Reshaping a nanobody against a bacterial DUF1579 protein

The target was a bacterial DUF1579 domain-containing protein: MRLLLSTAPGEDRKDAMQLYGQLAGKWQTTITYYPINGPERTAIGEWEFGYALEGRAVIDVWQIPTRATALDTGISVECGLCVRVYDPVLDLWKFTFHGPLYRTTINMLAYPIGNEIVQERLEGRDIVRWIFSDITWNDFNWRAIRSKDGGRSWRTEQVLQAKRSEN

The starting binder was a nanobody: QVQLQESGGGLVQPGGSLRLSCAASGSGVIGIQMGWYRQAPGKQRELVAAIDFLGDTDYADSVKGRFTISRDNAKNTVYLQMNSLKPEDTAVYYCTAFFGFFGDDYWGQGTQVTVSS

Here is the predicted structure of the unmutated complex.
């Protein structure tokens, strides 16, 4: 298991790894969905970030509900696995999401803008962004936004508030 | 493609009961929330009842104590037991389901409930 998981950023990627490394650990999340054809909804889940590949990758898992609630009820409604790897030639991050319950794979490019982490892909003519913001030791925000007009205007599809649950 | 199939609507006398069912197919996952809206002629669509995957419910004030929402997660199906029906409950009833992070709301075609006075 040491090859799969590691406790620190790799020496040959030390500076780049700080971008996502600030998220390392466990988080309780509150996510709010803004569907086009219905009312907003809120759910509570769990998100965990760690290192893999001798500290050359950031990996995360998330799910709804929390692990404690899932154990109590035997129910899981969302889960996902992400792998994030820095490309030193392009000076950006490559992000792959796997959503096994929805049988979904999503690839994005990621980069910092100011204090935010922007993860972006094109989806047909749409621009989709998943953005980490307001990152502190104990808290961060996240939002999913979409533009249908080349970035001139953006619809918020989801927001998420995270609170660190372990150090 | 996710589809919602309602059943159980019809004509009923005031004071009577109906049970609506709605099965979701094609999603591969259970809905985070499922529910019922209704629309009477000339009126806006309004929430009747909703139930999440943990069993927590929400009801319109006008139906509290008379209607009961329930779900069967194994069948990905939501039910609405409607008791003590009134003419004011006459409407088209629409099933809805919401399927997590990458989903949007799905809507059934609707089923007519008529409470004749």
């Amino acid at each position: 298991m040491r090859l799969l998981l590691s406790t620190a950023p790799g020496e040959d990627r030390k500076d780049a790894m700080q971008l996502y490394g600030q998220l390392a650990g466990k988080w309780q999340t509150t996510i709010t969905y803004y569907p086009i054809n219905g009312p907003e909804r809120t759910a509570i889940g769990e998100w965990e970030f760690g290192y893999a590949l001798e500290g050359r990758a950031v990996i995360d898992v998330w799910q709804i509900p929390t692990r404690a609630t899932a154990l109590d009820t035997g129910i899981s409604v969302e889960c996902g696995l992400c792998v994030r790897v820095y490309d030193p030639v392009l000076d950006l991050w490559k992000f792959t999401f796997h959503g096994p319950l929805y049988r979904t794979t999503i690839n994005m490019l990621a980069y910092p803008i100011g204090n935010e982490i922007v993860q972006e892909r094109l989806e047909g003519r749409d621009i989709v962004r998943w953005i980490f913001s307001d990152i502190t030791w104990n808290d961060f925000n996240w939002r999913a936004i979409r533009s249908k007009d080349g970035g001139r205007s953006w619809r918020t599809e989801q927001v998420l508030q995270a609170k660190r649950s372990e150090n | 493609q996710v589809q919602l199939q309602e059943s159980g609507g019809g004509l009923v006398q005031p004071g009577g009961s109906l049970r609506l069912s709605c099965a979701a197919s094609g999603s591969g996952v259970i809905g985070i929330q499922m529910g019922w809206y209704r629309q009477a002629p000339g009126k806006q669509r309004e929430l009747v009842a909703a139930i999440d995957f943990l069993g927590d419910t929400d009801y319109a004030d006008s139906v509290k104590g008379r209607f009961t929402i329930s779900r069967d997660n194994a069948k990905n199906t939501v039910y609405l037991q409607m008791n003590s029906l009134k003419p004011e409950d006459t409407a088209v009833y629409y099933c809805t389901a919401f399927f997590g992070f990458f989903g949007d709301d799905y809507w059934g075609q609707g089923t007519q409930v008529t409470v004749s006075s």

Numbering runs sequentially along each chain, not by an antibody scheme. All structures and binding effects here were predicted by computation, not measured.

At the start, the binder's CDR1 loop lay against the target's Tyr33, Arg41, Val77, Leu101 and Tyr102. CDR2 covered a greasy patch including target Ile64, Pro65 and Ile75, while CDR3 stretched from the target's Pro35 loop to Glu78 and Phe97. Each variant carried mutations in the binder and was compared with the parent, the best design so far.

1. When leucine 54 to asparagine, phenylalanine 98 to valine and aspartate 104 to lysine were applied, predicted binding weakened sharply. In the parent, Leu54 touched target Thr69 and Thr73, Phe98 packed against target Tyr33, Pro35 and Arg41, and Asp104 hydrogen-bonded to the target's Ile36 backbone. The variant had no reliable pose, so its contacts could not explain the loss.

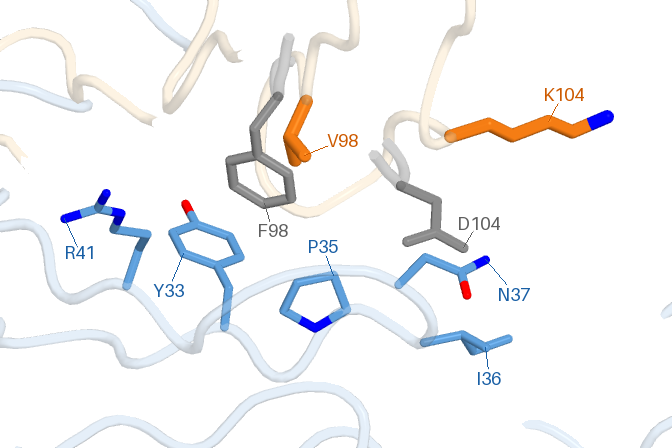
Phenylalanine 98 to valine and aspartate 104 to lysine near target Tyr33, Pro35, Ile36 and Arg41, with old side chains gray, new ones orange and target residues blue. The close-ups each come from a single predicted structure, whose polar contacts are dashed; the text counts only contacts that most of the models share.

2. With glycine 28 to threonine, valine 29 to alanine and glutamine 33 to glutamate, predicted binding went up. Thr28 hydrogen-bonded to the target's Leu101 backbone, which glycine had only grazed, and Ala29 kept valine's packing partners. Glu33 turned a hydrogen bond with target Arg41 into a salt bridge, a pairing of opposite charges. Either polar gain may have helped, and this became the parent.

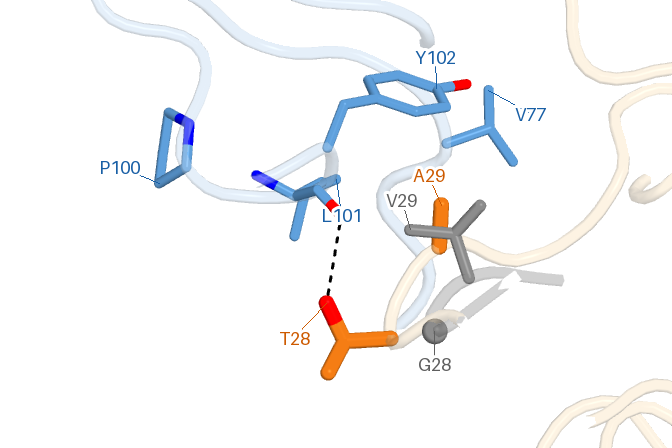
Glycine 28 to threonine and valine 29 to alanine beside target Leu101 and Tyr102.

3. The next mutations were phenylalanine 101 to isoleucine and glycine 103 to valine, and the computed outcome was a decline. Ile101 still touched target Phe97 and Tyr102 but lost the ring's contacts with target Thr104 and Ile106. Val103 pressed a nonpolar group against the target's charged Glu157, plausibly a poor match.

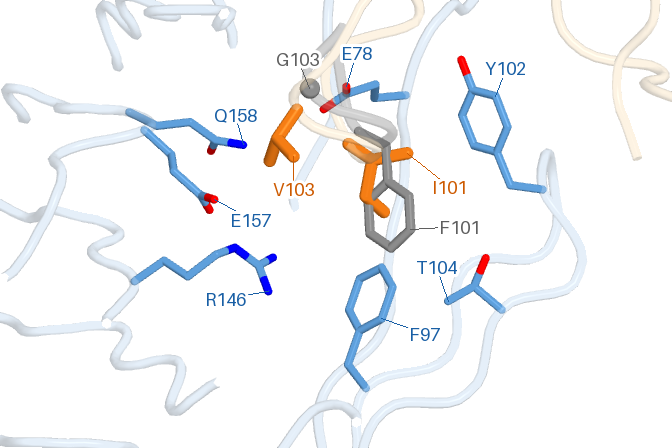
Phenylalanine 101 to isoleucine and glycine 103 to valine among target Phe97, Tyr102, Thr104 and Glu157.

4. For isoleucine 32 to leucine with glycine 100 to alanine, the predicted verdict was a gain. Leu32 actually loosened isoleucine's packing on target Tyr33, Val77 and Glu78. Ala100, however, settled against target Tyr33 and made a backbone hydrogen bond to target Tyr102, where glycine had been only loosely in touch. Its methyl group may have filled a gap and steadied the loop. Both mutations were carried forward.

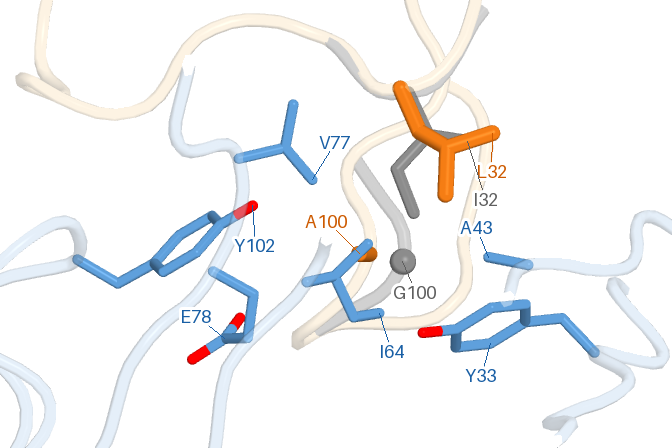
Glycine 100 to alanine and isoleucine 32 to leucine near target Tyr33, Val77 and Tyr102.

5. For the variant with leucine 32 to phenylalanine, phenylalanine 53 to leucine and aspartate 105 to tyrosine, modelled affinity fell steeply. Phe32 reached target Ala43, and Leu53 kept the old ring's partners. Tyr105 spread along the target loop from Pro35 to Pro39 but gave up the salt bridge to target Arg41, which the added contact apparently could not replace.

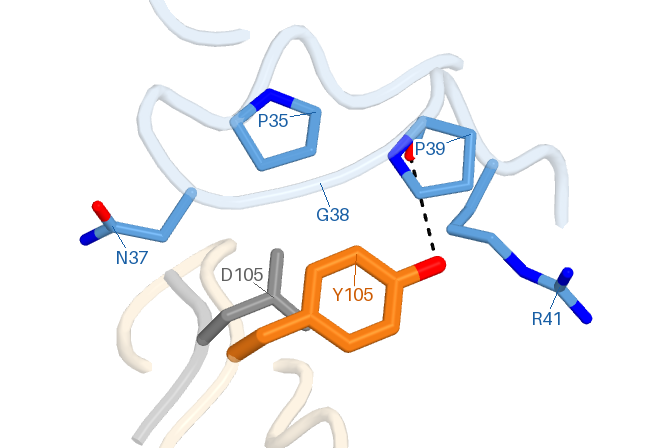
Aspartate 105 to tyrosine beside target Pro35, Asn37, Pro39 and Arg41.

6. Leucine 32 to glycine, phenylalanine 53 to lysine and phenylalanine 102 to tryptophan were expected to lower affinity greatly. Gly32 lost even leucine's light contact, and Trp102 simply kept the packing on target Tyr102. Lys53 left target Pro65 and hydrogen-bonded to the target's Ser76 backbone, bringing a charge to a patch that probably prefers hydrocarbon.

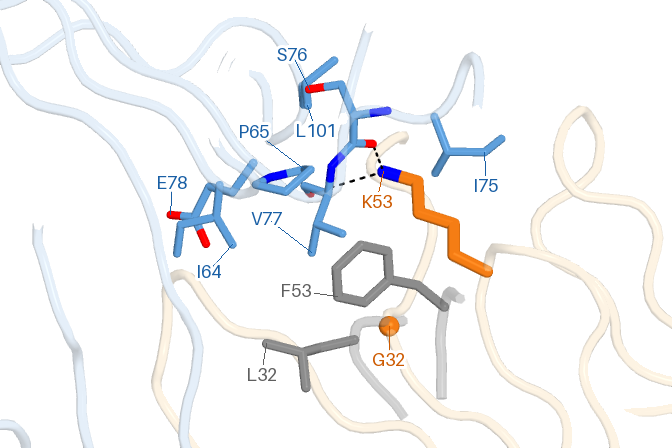
Phenylalanine 53 to lysine and leucine 32 to glycine near target Pro65, Ile75, Ser76 and Val77.

7. When phenylalanine 98 to lysine and aspartate 105 to phenylalanine went in, predicted binding dropped heavily. Lys98 held on to target Tyr33 but lost Pro35 and Arg41. Phe105 packed on target Tyr33 and Pro35 instead of forming the salt bridge, and the pose shifted. Removing an acid and adding a base near that arginine probably worked against the pairing.

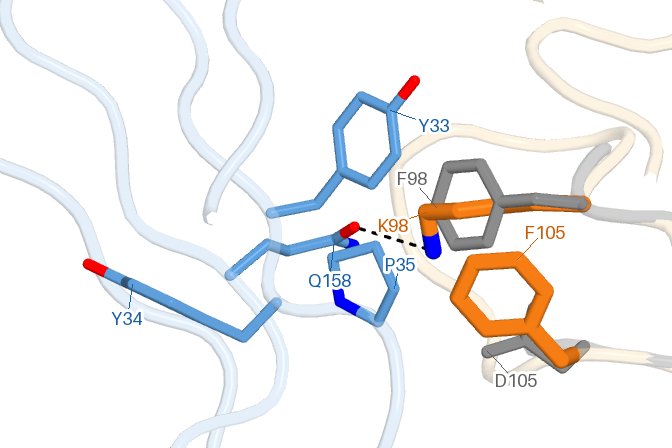
Aspartate 105 to phenylalanine and phenylalanine 98 to lysine near target Tyr33 and Pro35, with the old binder overlaid on the new pose.

8. With glutamate 33 to tyrosine, phenylalanine 101 to methionine and glycine 103 to proline, predicted binding stayed about level. The binder's Tyr33 exchanged the salt bridge with target Arg41 for packing, and Met101 lost target Thr104 and Ile106. Pro103 added a backbone hydrogen bond to target Ile36. Gains and losses may have cancelled, and the parent was retained.

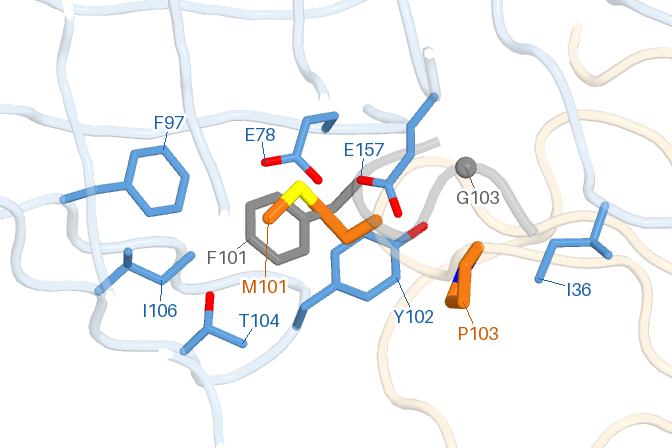
Phenylalanine 101 to methionine and glycine 103 to proline near target Ile36, Glu78, Phe97 and Tyr102.

9. The binder then received phenylalanine 53 to tyrosine, phenylalanine 98 to histidine and phenylalanine 101 to tyrosine, and computed binding declined. Tyr53 moved off target Pro65 and Ile75 and hydrogen-bonded to the target's Ile44 backbone. His98 kept the old contacts, while Tyr101 lost target Glu78 and Phe97. Each ring became more polar, perhaps making it costlier to bury.

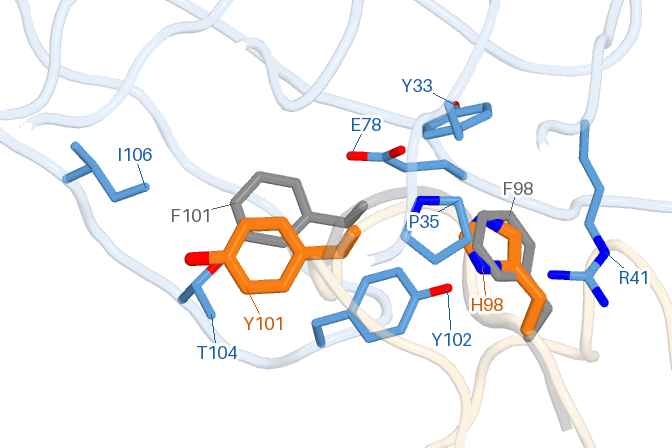
Phenylalanine 101 to tyrosine and phenylalanine 98 to histidine among target Tyr33, Arg41, Glu78 and Tyr102.

10. For isoleucine 30 to alanine, phenylalanine 102 to asparagine and aspartate 105 to glycine, the prediction was a large loss. Ala30 traded packing on target Val77 for a backbone hydrogen bond to target Ser76. Asn102 and Gly105 made no lasting contact, forfeiting the packing on target Tyr102 and the bridge to target Arg41. That missing bridge was again a likely contributor.

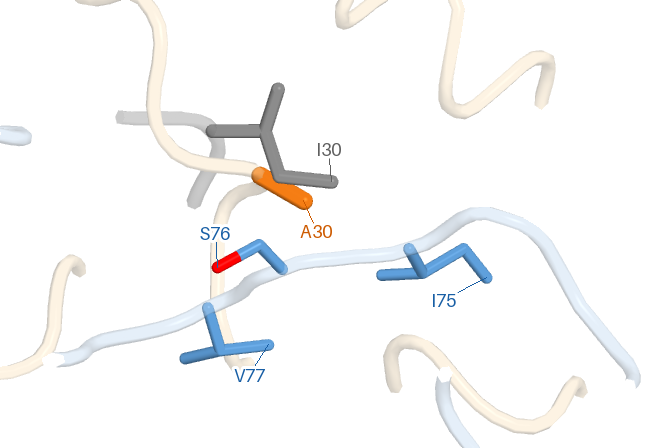
Isoleucine 30 to alanine beside target Ile75, Ser76 and Val77.

11. For the variant with aspartate 58 to lysine and glycine 103 to aspartate, predicted affinity improved. Position 58 made no stable contact before or after. Unlike glycine, Asp103 packed on target Ile36 and bonded to it backbone to backbone, though its charge sat close to the like-charged target Glu157. The new grip may have outweighed that repulsion, although Lys58 could have acted indirectly. This became the parent.

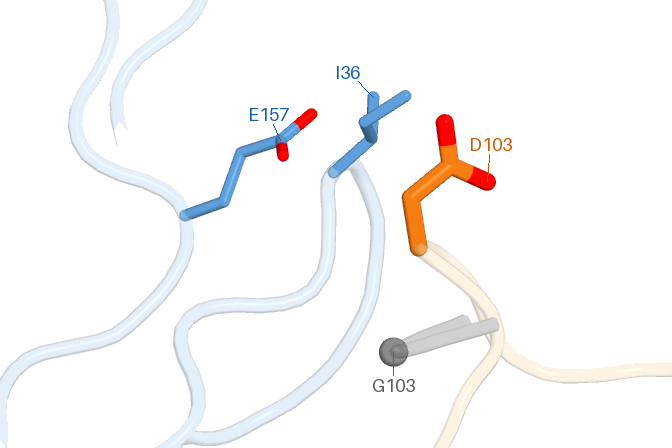
Glycine 103 to aspartate near target Ile36 and Glu157, with the old binder overlaid on the new pose.

12. Phenylalanine 98 to isoleucine and phenylalanine 101 to tyrosine were expected to reduce affinity severely. The parent's Phe98 lay against target Tyr33, Pro35 and Arg41, and its Phe101 against target Phe97 and Tyr102. No dependable pose emerged for comparison. As in the first variant, a branched side chain may have been a poor substitute for the flat ring at 98.

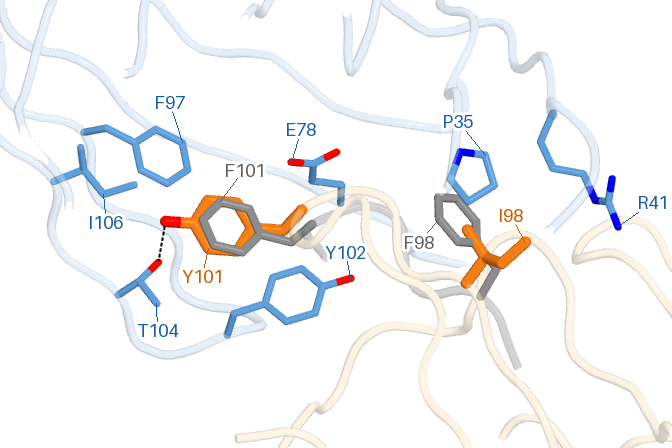
Phenylalanine 101 to tyrosine and phenylalanine 98 to isoleucine near target Pro35, Arg41, Phe97 and Tyr102.

13. When glycine 31 to alanine, phenylalanine 101 to arginine and phenylalanine 102 to alanine were applied, predicted binding strengthened. Ala31 only brushed target Val77, as glycine had. Arg101 gave up target Phe97, Thr104 and Ile106 but formed a salt bridge with target Glu78. Ala102 let go of target Tyr102, while the binder's Ala100 gained packing there. The new charge pair seemed the likeliest benefit, and all three mutations were kept.

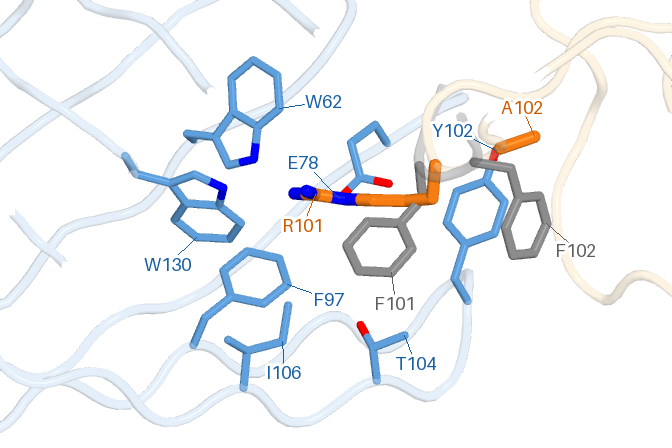
Phenylalanine 101 to arginine and phenylalanine 102 to alanine near target Glu78, Phe97 and Tyr102.

14. With isoleucine 30 to leucine, leucine 32 to phenylalanine and glutamate 33 to arginine, predicted binding went far down. Leu30 stayed on target Val77, and Phe32 added a contact with target Ala43. Arg33 replaced the salt bridge with a positive charge beside target Arg41. Since neutral tyrosine had been tolerated there in another combination, repulsion was a plausible cause.

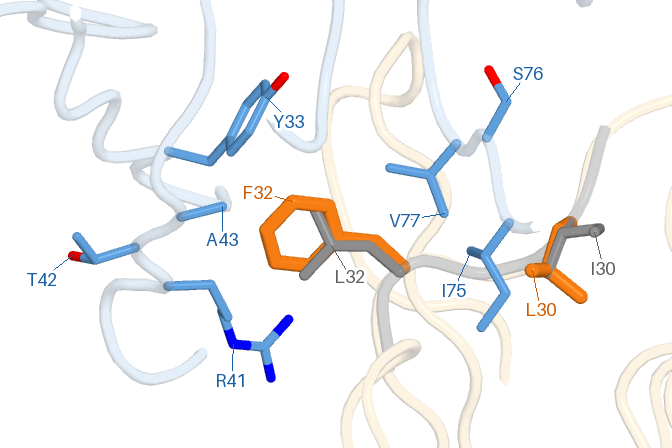
Leucine 32 to phenylalanine and isoleucine 30 to leucine near target Tyr33, Arg41, Ala43 and Val77.

15. The next mutations were alanine 31 to glutamate, leucine 32 to isoleucine and alanine 100 to tyrosine, and the modelled outcome was a steep decline. Glu31 made no lasting contact, and Ile32 lost target Arg41. Tyr100 reached target Val77 and hydrogen-bonded to target Glu78, but alanine's backbone bond to target Tyr102 disappeared. The binder's Arg101 also stopped packing on that glutamate, suggesting that the ring crowded it.

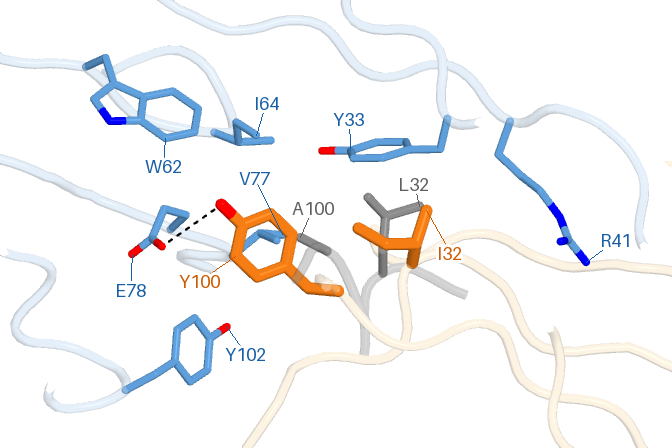
Alanine 100 to tyrosine and leucine 32 to isoleucine among target Tyr33, Arg41, Glu78 and Tyr102.

16. For alanine 29 to leucine with aspartate 105 to asparagine, the computed verdict was a heavy loss. Leu29 kept alanine's contacts with target Leu101 and Tyr102, but the neighboring Thr28 lost its hydrogen bond. Asn105 hydrogen-bonded to target Arg41 and the target's Asn37 backbone in place of the salt bridge. Asparagine is nearly aspartate's shape, so the charge itself probably mattered, though Leu29 may have shared the blame.

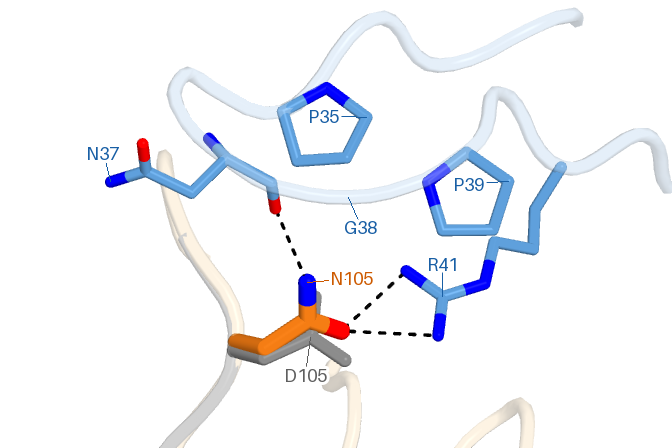
Aspartate 105 to asparagine beside target Asn37 and Arg41.

The best design overall was variant 13, which also carried the mutations of variants 2, 4 and 11. It was predicted to bind far better than the start, with a confidently modelled interface.

Its sequence was: QVQLQESGGGLVQPGGSLRLSCAASGSTAIALEMGWYRQAPGKQRELVAAIDFLGDTKYADSVKGRFTISRDNAKNTVYLQMNSLKPEDTAVYYCTAFFARADDDYWGQGTQVTVSS

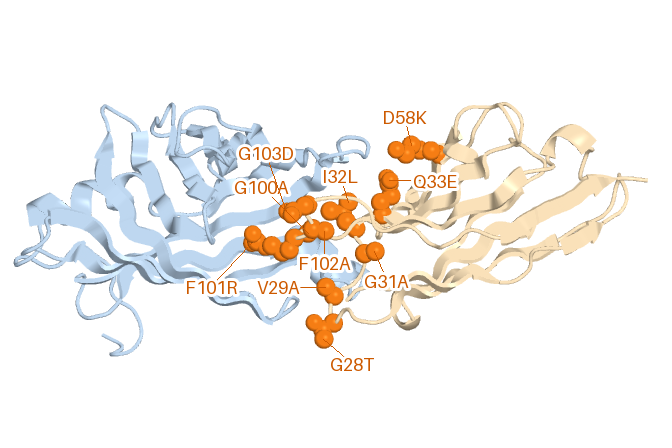
The final complex, with the target pale blue, the binder pale orange and side chains that differ from the start as orange spheres.

What did this target want? Mutations always came in groups, so the lessons for single positions were inferences. The predictions favored matched charges: binder Glu33 and Asp105 against target Arg41, and binder Arg101 against target Glu78. They favored nonpolar packing too, with binder Phe98 and Leu32 by target Tyr33, and binder Phe53 and Ile30 on the patch around target Val77. Small alanines suited binder positions 29 and 100 beside target Tyr102. Binder Thr28 supplied a hydrogen bond to the target's Leu101 backbone, while binder Asp103 and Asp104 held the target loop from Ile36 to Gly38.

Every variant that replaced the binder's Asp105, Phe98 or Phe53 was predicted to bind worse. The predictions also argued against a positive charge facing target Arg41, and against a bulky ring at binder position 32 or 100, even where it added contacts.